# Mutations in a minibinder designed against methylmalonyl-CoA epimerase

The starting design was a helical minibinder of 65 residues, set against methylmalonyl-CoA epimerase from the TACK group of archaea.

Target sequence: MRVLDVDHIAIAVRDLNKAIETFKSILGVEPLKVEEVPEEKVRIAMFKVGNIHIELLEATDPESSVAKFIEKRGEGLHHIAFRVENVDEVSKELRSKGFSVVYDQPRVVAGGKRIINFVHPKSAHGVLIEVVERRG

Starting binder: SDEDRFLTNFLFLVPLKFLGNPEFKENMRRYLYTGDESYFEKAKEVAKSDPEAREHVRLYEKFRQ

Computed backbone of the complex, before any changes:
Amino acid sequence: MRVLDVDHIAIAVRDLNKAIETFKSILGVEPLKVEEVPEEKVRIAMFKVGNIHIELLEATDPESSVAKFIEKRGEGLHHIAFRVENVDEVSKELRSKGFSVVYDQPRVVAGGKRIINFVHPKSAHGVLIEVVERRG
Amino acid sequence: SDEDRFLTNFLFLVPLKFLGNPEFKENMRRYLYTGDESYFEKAKEVAKSDPEAREHVRLYEKFRQ
């Protein structure tokens, strides 16, 4: 099993504009972009810190995953994605170690550019973990 | 437990963005948020003709156990 680095860290926030000011102050940089993603019912502000992205997620609809997370847990860490060399191999190894890995076969997304799987938060101390392989 | 149900439902809200069927996504999202079984029944009906949606339902039911 080979984790190469952190791909991104997603943080659920109540007020994106306020959170942007907070993270600008902490990180000393401006966000790379702010965009609305209607299909996911979120607005996203993205910061690049070294080779990883910090993503601030604000729900635009009470039925988004971000809204449900905040309702139960408040603001905080939504998920962490680790970049791996081979998601299929990592998935198999994690299952052999007893982790609850979601997809039997890793899922190809982003027009073939990413292959992903998830570790169920129940087997990861309540943290939703994504594993991602980038192609191209 | 109530915590396990929350974690499973939270997990299964996240990958809905990768699915292409809007009717499935809306009903499934509403079910996962509210727990109202009528939305889950509708989502399963829509999923009958959509292999990706069927797989999402199959996985959800597996992890809900």

The binder's first helix lay across the target, reaching from helical residues S65, K68, F69 and R73 to strand residues R107, F118 and H120. Its second helix sat beside target E63, and its fourth ran along the target loop containing V102, Y103 and D104.

All structures and binding effects described here were computed, and however plausible, none was measured. Each round mutated the best binder so far, called the reference, and was compared with it.

## L13R/Y33M

Binder L13 rested against target S65 and K68, while Y33 contacted target P62, E63, K68 and E71. Carrying L13R/Y33M, the binder was predicted to bind worse than the reference. No reliable pose emerged. Arginine may have been repelled by target K68, but the two mutations could not be separated.

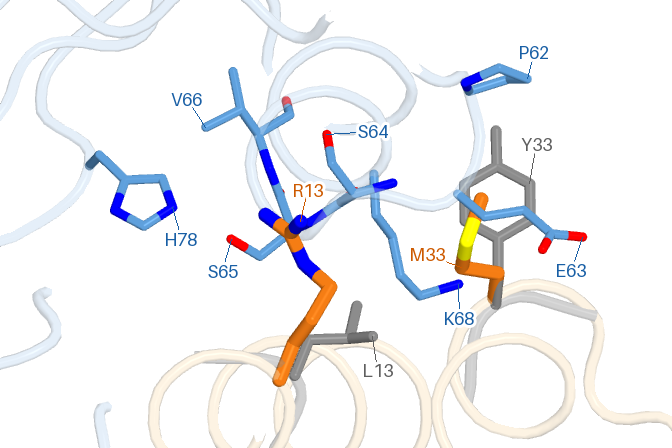
L13R/Y33M laid onto the starting pose near target E63, S65 and K68, with old side chains gray, new ones orange and target residues blue. Dashes in these pictures mark polar contacts in a single prediction; some don't hold up in repeat predictions, and the text doesn't count them.

## Y33T

Binder Y33 hydrogen-bonded to target E71 and the P62 backbone. With threonine there, the computed affinity was higher, and Y33T became the reference. T33 lost both bonds, keeping contact with target E63 and a backbone hydrogen bond to K68. These contacts did not explain the gain.

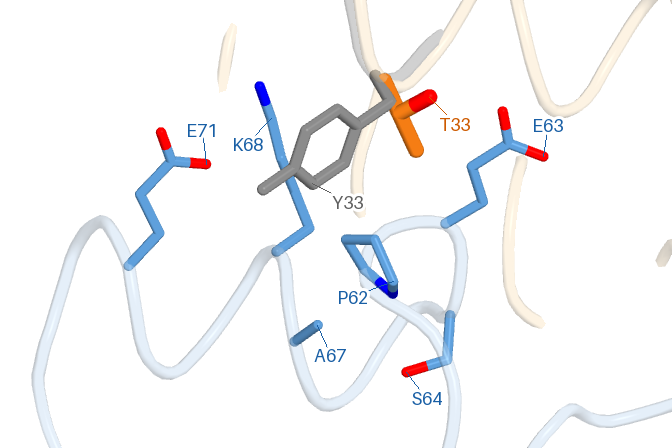
Y33T beside target P62, E63, K68 and E71.

## F18L

Binder F18 lay against target R107, V109 and I116, with a backbone hydrogen bond to R107. Put simply, F18L made the binder stick far less tightly in the prediction. The variant had no dependable pose, suggesting that this reference relied on the ring to hold the end of its first helix.

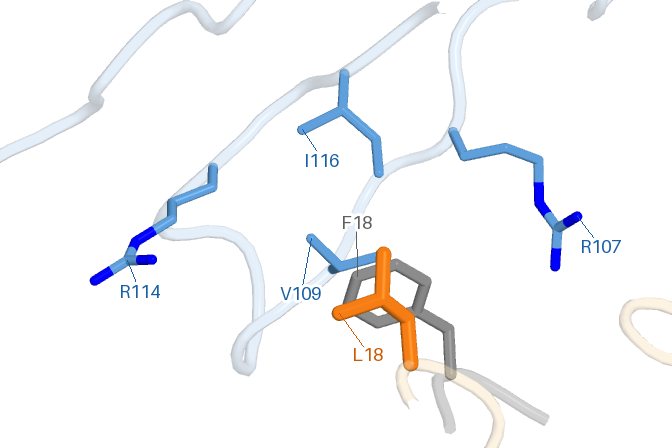
F18L beside target R107, V109 and I116.

## N9E/K17R

Binder N9 had no steady contact, and K17 formed a salt bridge with target E40. The pair N9E/K17R was classed as affinity-enhancing in the model and was carried forward. E9 formed a salt bridge with target K68, while R17 kept the one with E40. The added charge pair was a plausible cause, although neither mutation was tried alone.

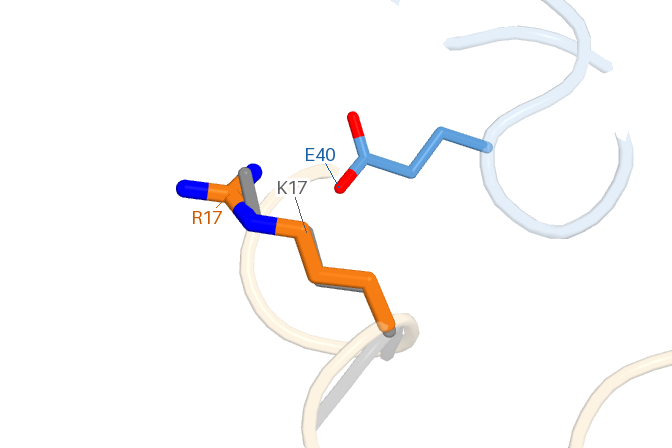
K17R beside target E40.

## F10W

Binder F10 nestled among target S65, F69, H78 and L128. Carrying F10W, the binder was expected to bind like the reference, which was retained. Tryptophan reached target P121 and hydrogen-bonded to H78, but binder L7 and V14 lost contact with target G126 and L128, respectively. Gains and losses may have cancelled.

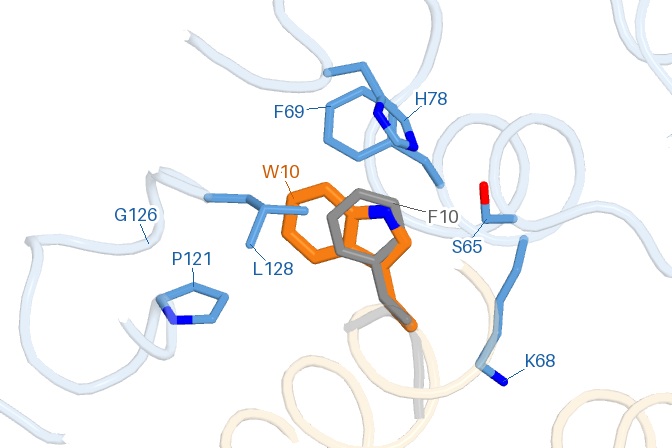
F10W among target S65, F69, H78, P121 and L128.

## P15L

Binder P15 only grazed target Y103 and F118. The predicted affinity of P15L was far higher, and it became the reference. Leucine packed against both rings and binder F18 also reached F118, although L11 and V14 lost that contact and R17 lost its salt bridge. Leucine probably filled a hydrophobic gap, and removing proline may have steadied the helix.

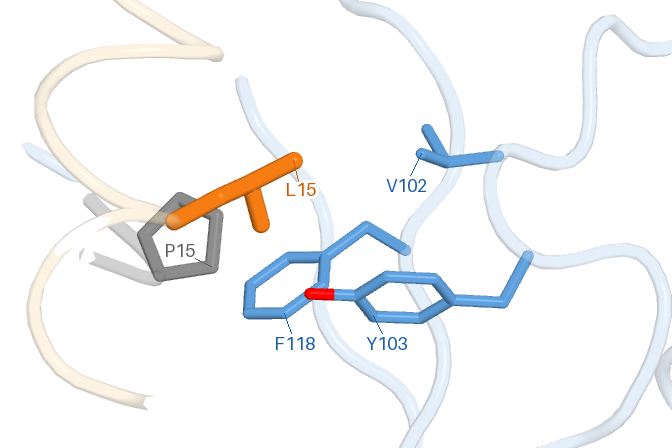
P15L beside target V102, Y103 and F118.

## E52Y

Binder E52 formed a salt bridge with target R107. E52Y left the modelled binding about as tight as before and was not kept. Tyrosine lay against R107, while binder F18 lost its packing there. The salt bridge appeared replaceable.

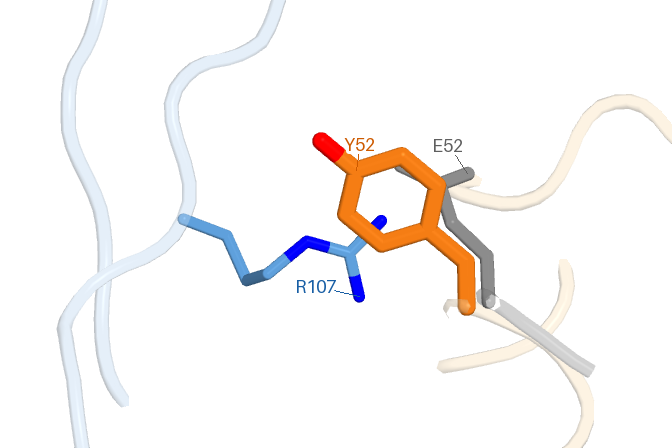
E52Y beside target R107.

## E52D

The same glutamate, paired with target R107, was shortened to aspartate. E52D was predicted to be affinity-neutral and was not adopted. The shorter acid still made the salt bridge, consistent with a tolerant position.

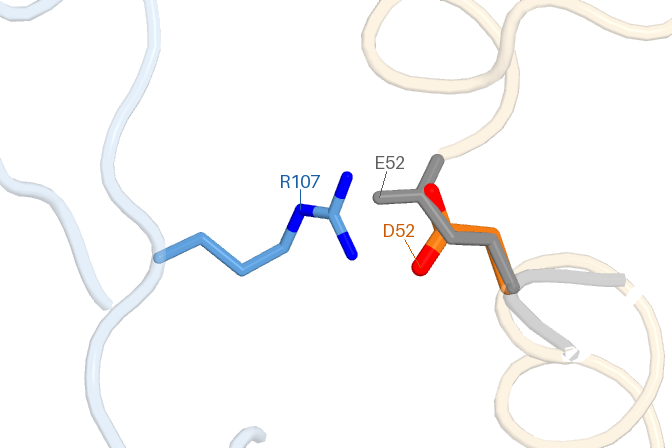
E52D beside target R107.

## L11M

Binder L11 touched target V102, H120, P121 and L128. With L11M, the binder was predicted to bind much like the reference, so leucine stayed. Methionine met the same residues, apparently as an equivalent hydrophobic filler.

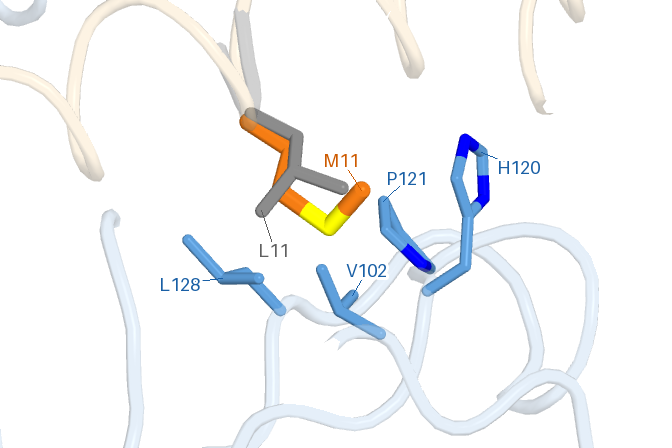
L11M among target V102, H120, P121 and L128.

## L19Y/R58L

Binder L19, in a loop, brushed target R107, and R58 formed a salt bridge with target D104. The computed affinity of L19Y/R58L was lower, and it was discarded. Y19 settled against R107, but L58 found no steady partner. Losing the charge pair may have outweighed the new packing, though neither mutation was isolated.

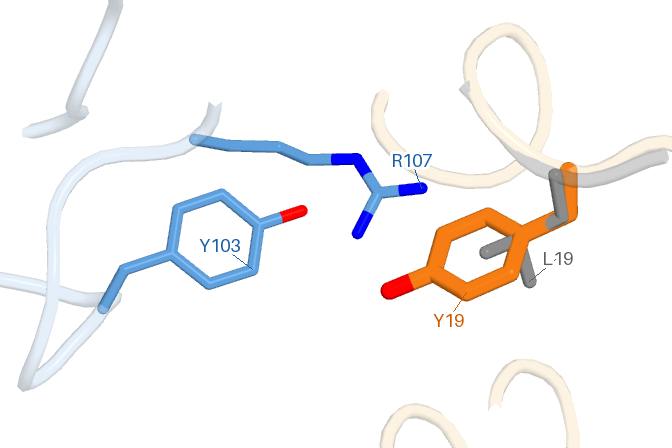
L19Y beside target Y103 and R107.

## F6K

Binder F6 packed against target K68, F69, K72 and R73. F6K made the binder stick far less tightly in the model and was rejected. Lysine made no steady contact, and binder E9 and F10 lost packing against target K68 and S65, respectively. The ring had probably anchored the helix on F69 and the nonpolar stems of the basic residues, whose charges would also disfavor lysine.

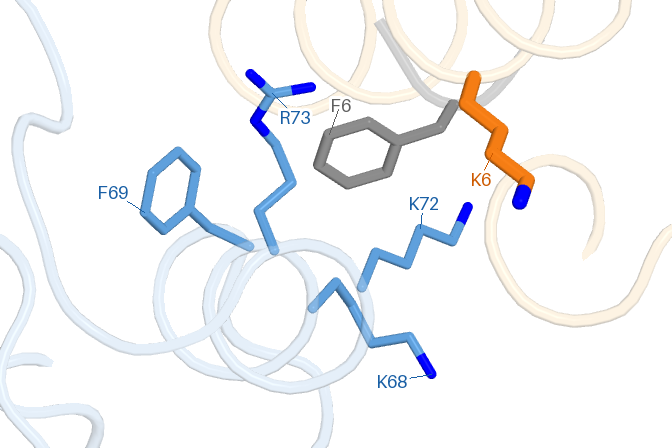
F6K beside target K68, F69, K72 and R73.

## F18L with L15 present

Binder F18 now touched target F118 as well as R107, V109 and I116. In this background, F18L was classed as affinity-neutral by prediction and was not kept. L18 contacted target Y103, R107 and I116. The mutations adopted since its earlier test, perhaps especially neighboring P15L, seemed to have made the ring dispensable.

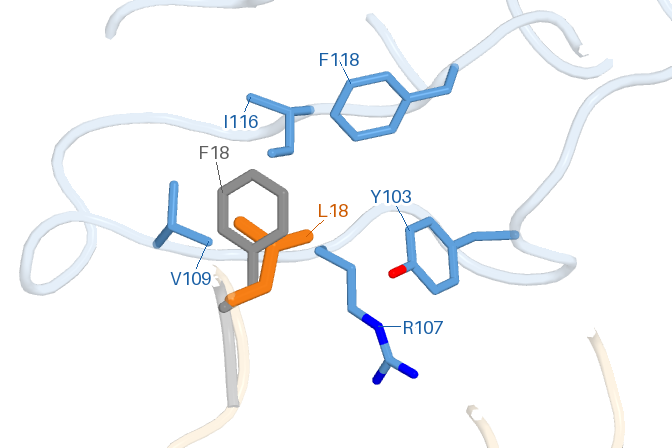
F18L among target Y103, R107, V109, I116 and F118.

## E3L/L15V

Binder E3 formed a salt bridge with target R73, and L15 lay against target Y103 and F118. Carrying E3L/L15V, the binder was expected to bind worse, so the reference stood. L3 had no steady contact, and the shorter V15 reached only F118. Either loss could have been responsible.

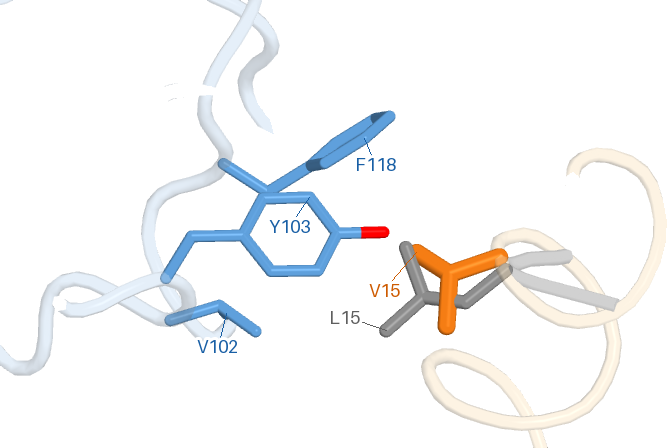
L15V beside target V102, Y103 and F118.

## E3D

Binder E3, the partner of target R73, was changed to aspartate. The predicted affinity was about the same, and glutamate was retained. D3 preserved the salt bridge, suggesting that the acid's length mattered little.

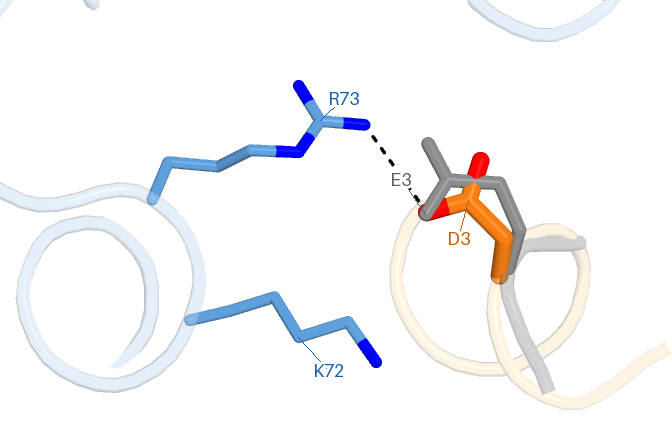
E3D beside target K72 and R73.

## L13Y/R30A

Binder L13 touched target S65 and K68, while R30 formed a salt bridge with target E63. L13Y/R30A made the modelled binding far weaker and was dropped. Y13 hydrogen-bonded to the target E63 backbone and touched E63, S64, S65 and K68, but A30 had no steady contact. Binder F6 and E9 also lost their hold on K68. Either crowding by tyrosine or the lost salt bridges could have contributed.

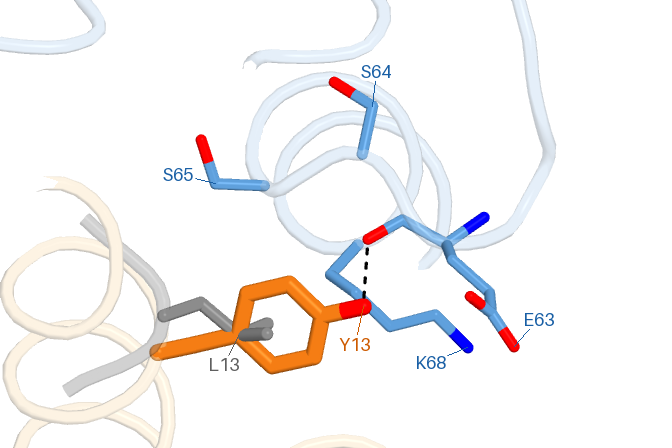
L13Y beside target E63, S64, S65 and K68.

## E3Y/F6D

Binder E3 paired with target R73, and F6 covered target K68, F69, K72 and R73. E3Y/F6D was predicted to be affinity-reducing and was set aside. Y3 merely skimmed target G126, and D6 touched only K72. As with F6K, losing the ring was a plausible cause, though the salt bridge disappeared too.

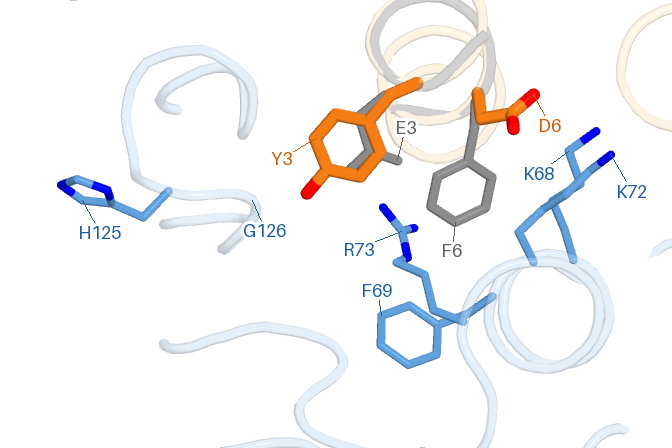
E3Y/F6D near target K68, F69, K72, R73 and G126.

## R17K

Binder R17 rested against target E40, no longer forming a salt bridge. Carrying R17K, the binder was computed to bind like the reference, and arginine stayed. Lysine made the same contact. This hinted that N9E had driven the earlier paired gain, although the background had since changed.

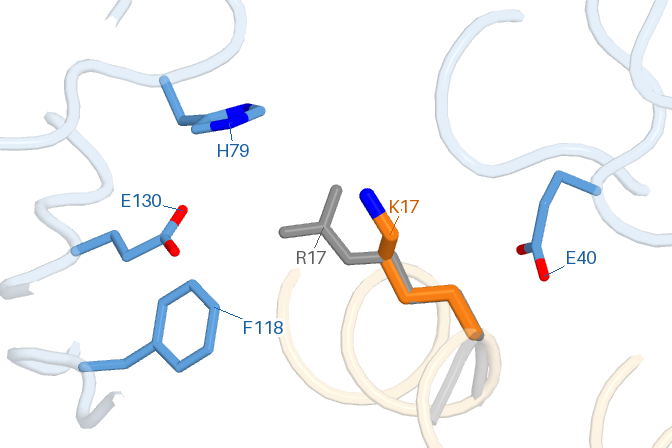
R17K near target E40 and F118.

## L13Y

Binder L13, against target S65 and K68, was replaced with R30 left intact. The predicted affinity of L13Y was far lower, and it was rejected. Tyrosine again hydrogen-bonded to the target E63 backbone, while binder F6 and E9 lost packing against target K68, and F10 against S65. L13Y thus caused a large loss by itself, probably because its bulk displaced neighboring contacts.

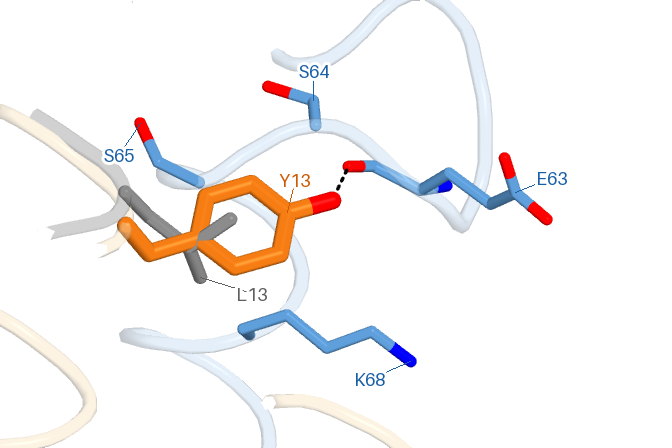
L13Y alone beside target E63, S64, S65 and K68.

## L7Y

Binder L7 lay against target P121, K122 and G126. L7Y left the binder sticking about as tightly in the prediction and was not adopted. Tyrosine added contact with target H120 and a hydrogen bond to R73, while binder L11 lost P121. The exchange appeared to bring no net benefit.

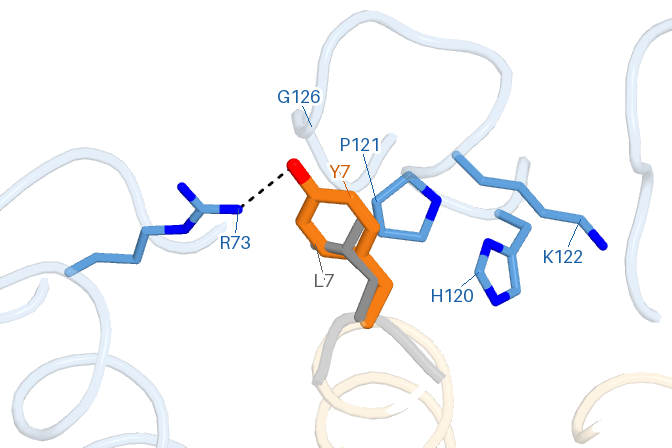
L7Y among target R73, H120, P121, K122 and G126.

## The resulting design and the target's preferences

The best design carried N9E/P15L/K17R/Y33T. It had a confidently modelled interface and was predicted to bind far better than the starting design.

Final binder: SDEDRFLTEFLFLVLLRFLGNPEFKENMRRYLTTGDESYFEKAKEVAKSDPEAREHVRLYEKFRQ

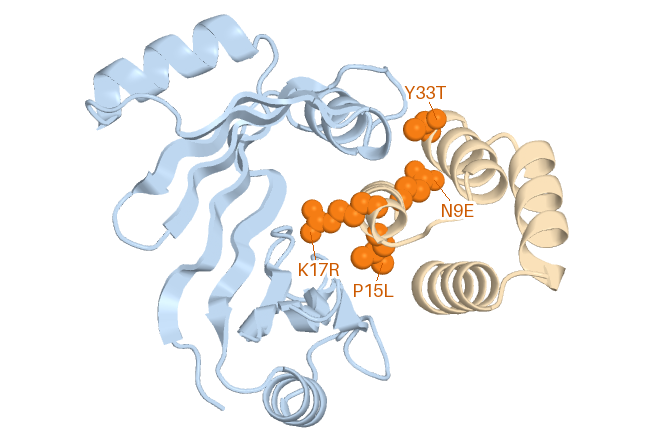
The final complex, with the target pale blue, the binder pale orange and the side chains that differ from the start as orange spheres.

The predictions favored a hydrophobic face on the binder's first helix: phenylalanine at 6 against target F69 and its basic neighbors, leucine at 13 beside target S65 and K68, and leucine at 15 against target Y103 and F118. Binder position 10 accepted phenylalanine or tryptophan, 11 leucine or methionine, and 7 leucine or tyrosine. Position 18 needed its ring in an early design but tolerated leucine later.

Around this face, favored designs had threonine at binder position 33 and complementary charges: acids at 3 and 9 for target R73 and K68, and arginines at 30 and 58 for target E63 and D104. Evidence that these charges mattered came only from paired mutations, while positions 17 and 52 tolerated the alternatives tried. The predictions argued against a charge at 6, tyrosine at 13 and proline at 15, and gave little reason to add contacts at the expense of neighboring ones.